Designing a nanobody against an archaeal thioredoxin family protein

The target is a thioredoxin family protein from a Candidatus Bathyarchaeota archaeon: MGVNSEMNVKVEVIGVSPPCQRCKTTEENAKKAAEKLAPEGINVEITKLNVAAQETISKYGVLASPAIAINGVVKIMGKVPDASVIERLIRQSITS

The starting nanobody, numbered sequentially along its chain, is: QVQLQESGGGVVGPGGSLRLACAFSGRLDSNALVAWFRQTPGEERDFVAAILLSSGETSYGDFVEGRFTITRDNAKNTVNLQMNFLKPEDTADYYCAAVNQGYDEDSGTYWGQGTQVTVSS

A model of the two together, with the target as the first chain:
């Protein structure tokens, strides 16, 4: 049975603009996590949000950067997570 | 630790002006994000205005429509909201909030207690 095994996950990397080093590292780690998950049929779309922008604050309130939201839910704030942590959080977002 | 206290609320007629101040004890980090929100009973908080202290970058909620201006006053250790052309729809409790951008796990949102703005004819 060929079932739709691919899943789409939105990951928002939230930081200051222009990005600080912590923000850059967080984005790089999110990209690494996405690369690891692609062969497993998990398609990760990464977008960047400005922590101070109206759209970000309206959606998430005031956040400590860097932050990561997965499918509209903030999972990490004020920390630079390793790629493996992001990978695990993405997996958790699709198994519940 | 930083404590926030709002002031400047009151009663004003339509088209009037008020200036809110968010005073903080101690000094916020130079990279703090400070914002104003408002809330009416039974509704969720609405975003009003924000300023990122590191760059001076500002943003506003759509309903502001150019009527409000957020600024910082380093001499008074405040972040202020100038509200012009007030409408009855602006009636709400106004809260300031701040988050330091350089803190790790100890970072939290600091909230004030709120100040009431009432716009009535």

Every structure and binding effect described here is a computational prediction, not a measurement.

Design 1. Following L33T/E57Y, how does the binder compare with the starting design?

Result: It is predicted to bind much worse. In CDR1, L33 packs against target V51, A52 and V62, while the shorter threonine reaches only V62. In CDR2, tyrosine rests on target N50, A52 and A53 but loses E57's hydrogen bond to N50. Binder Q101 also loses a hydrogen bond to target S65. Either replacement could be responsible, and the starting design remains the best so far.

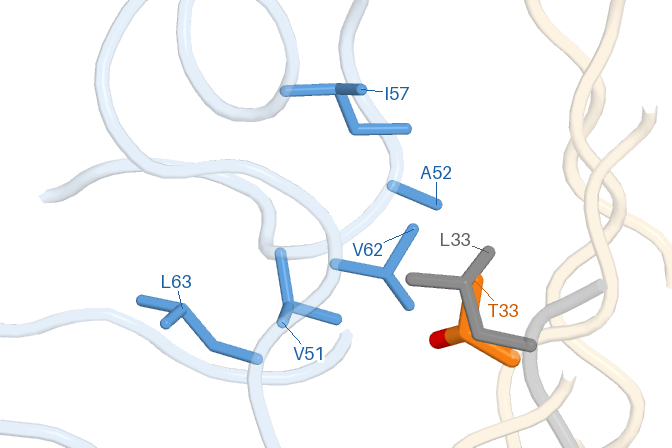
L33T beside target V51, A52 and V62, with the old side chain gray, the new one orange and target residues blue. These views use one predicted model apiece and draw its polar contacts as dashes; some don't hold up in repeat predictions, and the text doesn't count them.

Design 2. Relative to the best design so far, is S59L a tighter or a looser binder?

Result: Much looser, by prediction. S59 in CDR2 hydrogen-bonds to the backbone of target A52 and lies against A53 and Q54. Leucine has no hydroxyl to make that bond and may be too bulky. The variant finds no reliable pose.

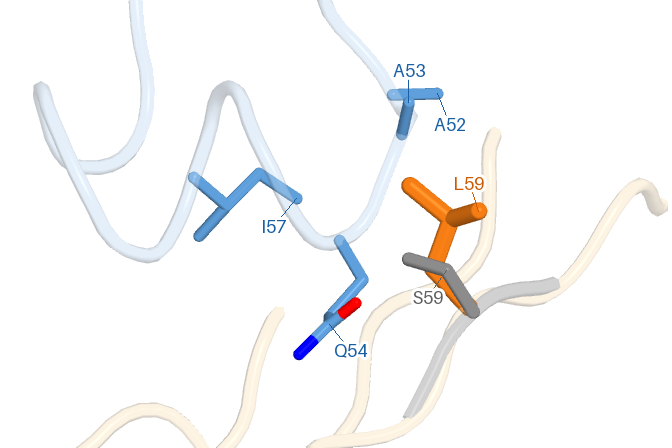
S59L laid onto the earlier design's pose, near target A52, A53 and Q54.

Design 3. If we swap in L33Q/T109I, does the binder hold the target any differently?

Result: Yes, it is expected to lose much of its hold. Glutamine brings a polar amide to the nonpolar target patch that L33 covered, and isoleucine replaces a CDR3 threonine that only grazed target V62. The variant's placement is uncertain, and the two effects cannot be separated.

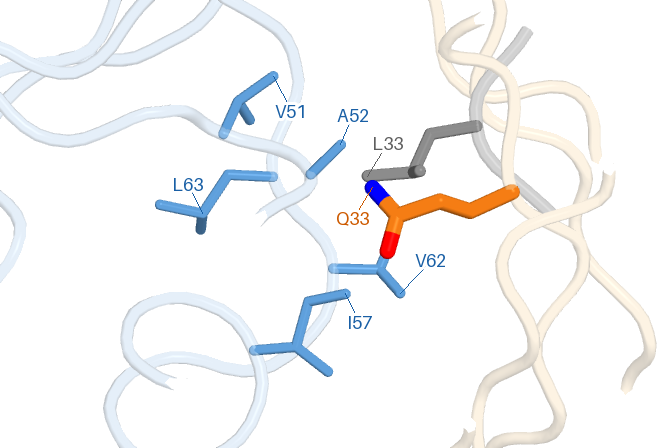
L33Q with target V51, A52 and V62.

Design 4. Is E57L likely to harm binding?

Result: Yes, the predicted harm is large. Leucine cannot reproduce the hydrogen bond from binder E57 to target N50, and no convincing complex emerges. This suggests that the position needs a polar partner for the asparagine.

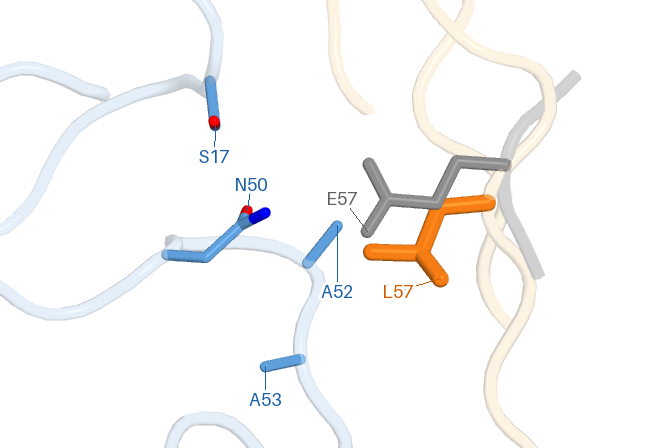
E57L near target S17, N50 and A52.

Design 5. Claim: L52H and the best design so far bind about equally. True or false?

Result: False; the variant is predicted to bind far worse, with no dependable pose. L52 in CDR2 packs against the methyl group of target A52, which a flat, polar histidine ring probably suits less well.

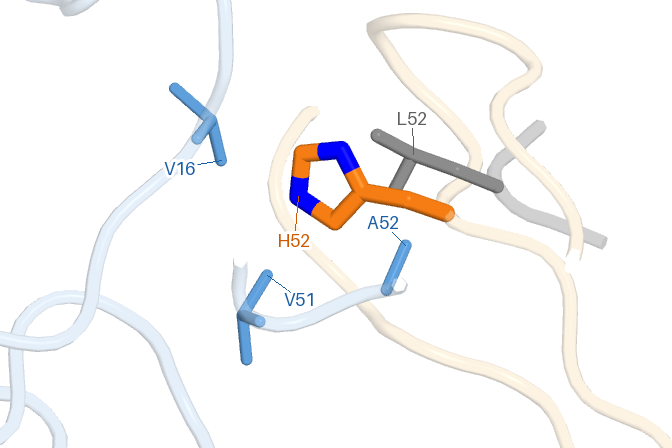
L52H beside target V16, V51 and A52.

Design 6. Following L52A, how does the binder compare with the best design so far?

Result: Modelled binding is much worse, and the pose is unresolved. Alanine is nonpolar but probably too short to reach target A52. Taken with histidine, it suggests that both leucine's size and its character matter.

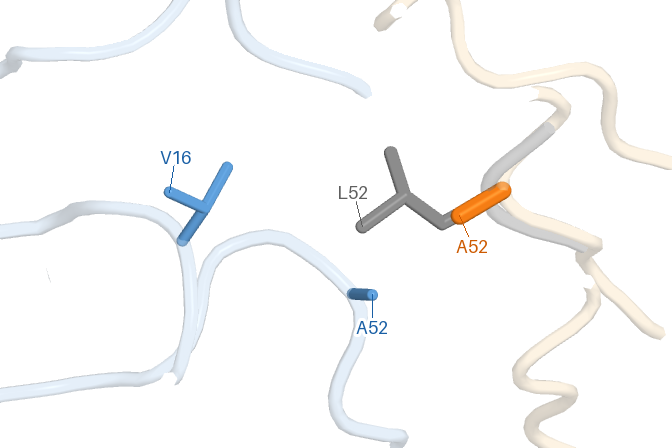
L52A laid onto the earlier design's pose, with target V16 and A52.

Design 7. Is Q101I a tighter or a looser binder than the best design so far?

Result: Far looser, as computed. Q101 in CDR3 hydrogen-bonds to the backbone of target L63 and S65 and to the S65 side chain, while resting on A64. Isoleucine's side chain can form none of these bonds, which likely explains why the binder has no settled position.

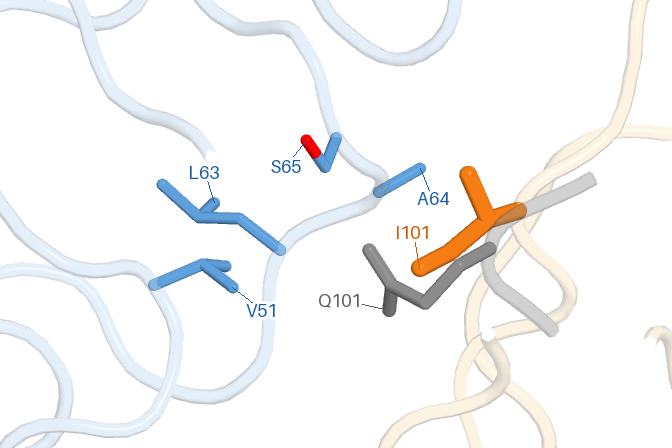
Q101I near target L63, A64 and S65.

Design 8. If we swap in L33M, does the binder hold on any differently?

Result: Yes, its predicted hold is much weaker, with no trustworthy pose. Methionine is hydrophobic too, but it is unbranched and more flexible. The patch formed by target V51, A52 and V62 seems to need leucine's shape as well.

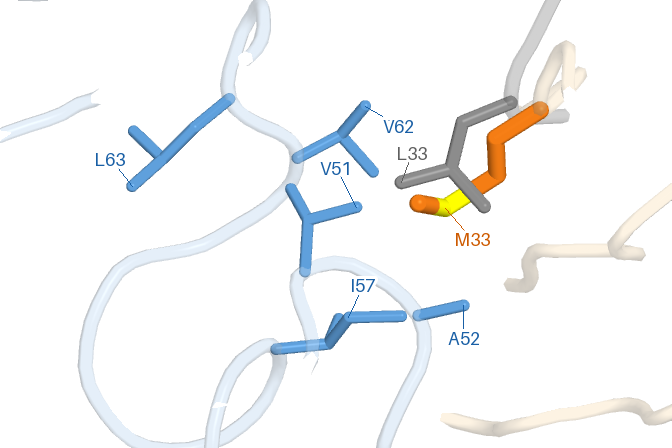
L33M with target V51, A52 and V62.

Design 9. Is L33H/S59M likely to harm binding?

Result: Yes, it is expected to be very harmful. Histidine puts a polar ring where binder L33 met target V51, A52 and V62, and methionine removes the hydroxyl that bonded to the A52 backbone. The variant cannot be placed with confidence, and either change might suffice.

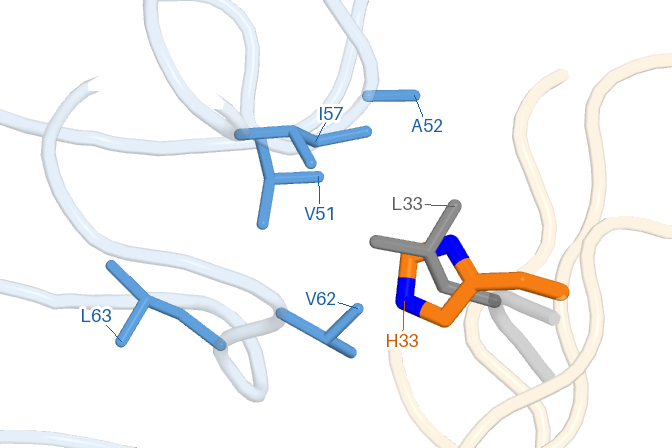
L33H near target V51, A52 and V62.

Design 10. Claim: L52V/E57D binds about as well as the best design so far. True or false?

Result: False; predicted binding is far worse. Both CDR2 replacements keep their chemistry but shorten by a carbon, so valine may fall short of target A52, and aspartate of target N50. Without a reliable pose, neither idea can be checked.

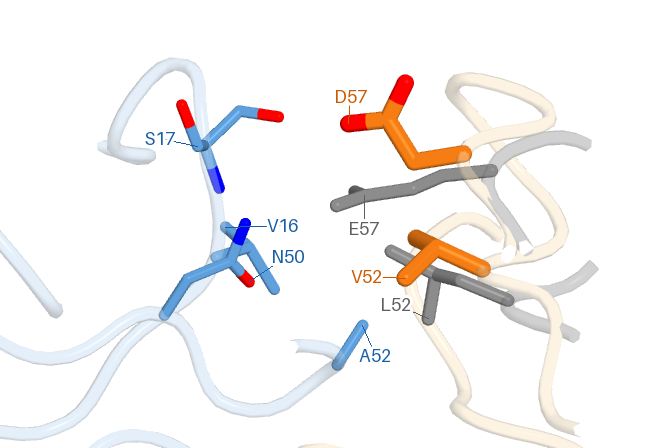
L52V/E57D with target V16, N50 and A52.

Design 11. Following V99I/N100F, how does the binder compare with the best design so far?

Result: It is modelled as binding much worse. In CDR3, V99 packs on target V62, L63 and A64, while N100 only brushes A64. Both replacements add bulk, so crowding is plausible, but no clear pose shows which matters.

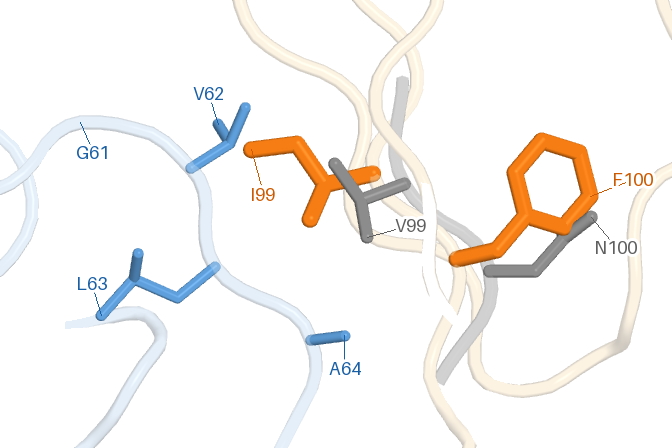
V99I/N100F laid onto the earlier design's pose, beside target V62, L63 and A64.

Design 12. Is Y103R a tighter or a looser binder than the best design so far?

Result: Neither; predicted affinity is about the same. Y103 in CDR3 makes only glancing contact with target G78, and arginine merely skims G78 and R22. This position appears peripheral enough to accept a charge. The replacement is not kept.

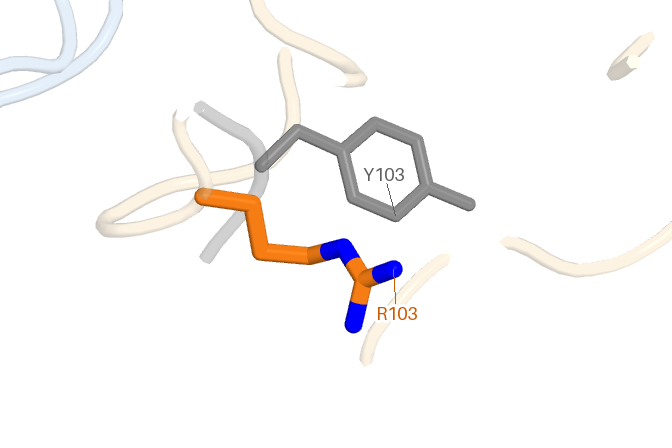
Y103R, with no target residue close enough to be drawn.

Design 13. If we swap in L33F, does the binder hold on any differently?

Result: Yes, it is predicted to lose much of its hold, and its pose is uncertain. A rigid aromatic ring probably fits poorly against target V51, A52 and V62. As with methionine, being hydrophobic seems insufficient.

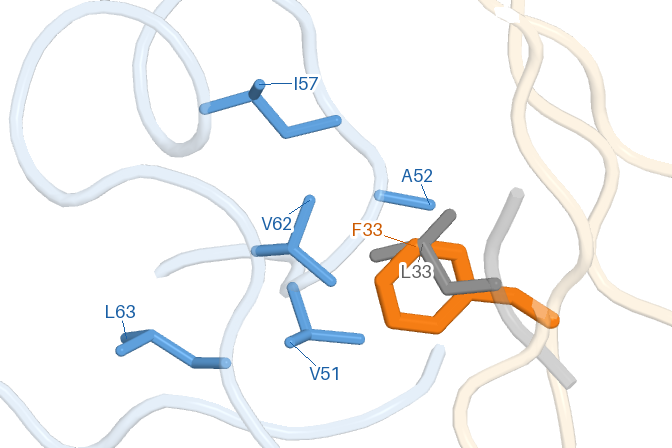
L33F beside target V51, A52 and V62.

Design 14. Is V99Y likely to harm binding?

Result: Yes, the computed loss is large. The binder adopts a different pose, in which tyrosine hydrogen-bonds to the backbone of target V62 and packs on L63, V74 and M77. The ring presumably cannot fit where valine met target V62, L63 and A64, and its new contacts do not compensate.

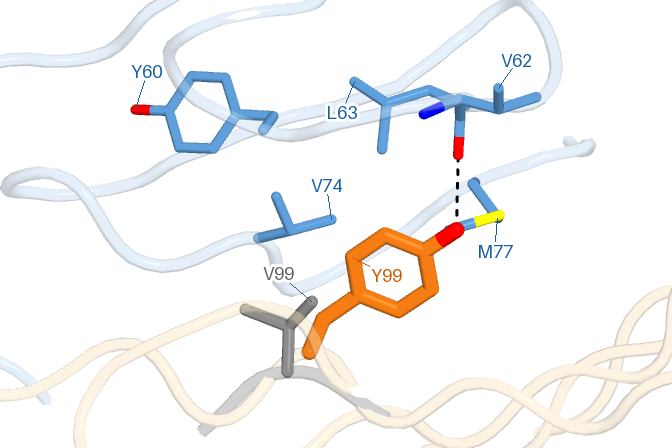
V99Y with the old binder laid onto the new pose, near target V62, L63, V74 and M77.

Design 15. Claim: Y103S/S107T and the best design so far bind about equally. True or false?

Result: False; the variant is predicted to bind better. In CDR3, S107 only grazed target A64, whereas threonine, with its extra methyl group, packs on A64 and G78. Serine at 103 stays at the fringe, near target R22 and G78. The contacts point toward T107, but neither replacement is tested alone. Both are carried forward in the new best design so far.

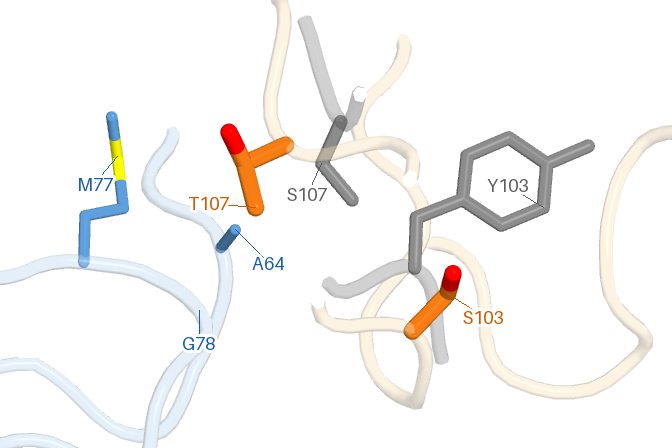
Y103S/S107T with target A64, M77 and G78.

Design 16. Following V99A, how does the binder compare with the best design so far?

Result: It is predicted to bind better, and the replacement is kept. Valine packed on target V62, L63 and A64, while alanine keeps only A64. Elsewhere, binder T109 now packs on target V62 and hydrogen-bonds to its backbone, and framework F37 gains target G61. Binder L52 loses contact with target V16, and T107 with A64. The smaller side chain may let the binder settle more closely around target V62, consistent with the poor showing of both designs that enlarged position 99.

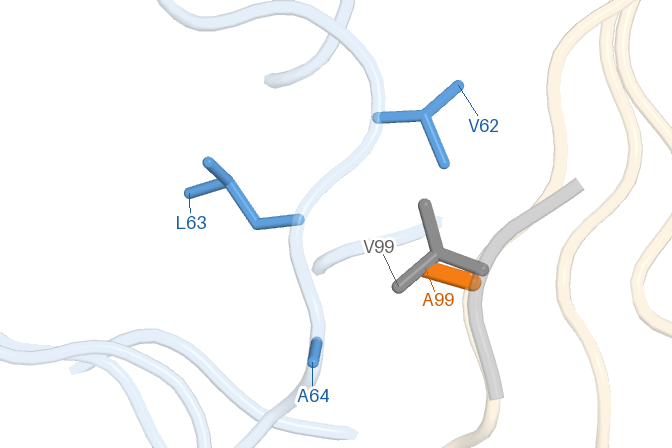
V99A beside target V62, L63 and A64.

The best design overall carries V99A/Y103S/S107T, has a confidently modelled interface and is predicted to bind far better than the start: QVQLQESGGGVVGPGGSLRLACAFSGRLDSNALVAWFRQTPGEERDFVAAILLSSGETSYGDFVEGRFTITRDNAKNTVNLQMNFLKPEDTADYYCAAANQGSDEDTGTYWGQGTQVTVSS

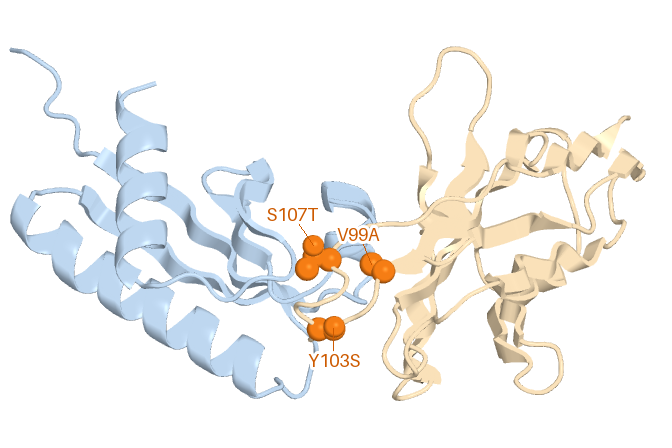
The whole final complex, with the target pale blue, the binder pale orange and side chains that differ from the start as orange spheres.

The predictions favor a binder that covers the target's nonpolar patches with closely fitting side chains. Leucine at binder position 33 suits target V51, A52 and V62. Framework F37 and F47, never varied here, lie against target I57 and nearby residues. Leucine is also preferred at binder position 52, although the final contacts do not explain why.

The favored polar anchors are binder E57 for target N50, S59 for the A52 backbone and Q101 for L63 and S65. In the final model, binder G102 adds backbone hydrogen bonds to target R22 and S65.

In CDR3, the predictions favor a small alanine at 99, with T109 bonding to target V62 and T107 resting on G78, while position 103 appears tolerant. They argue against bulk at 99, substitutes for the leucines at 33 and 52, and hydrophobic replacements of the polar anchors.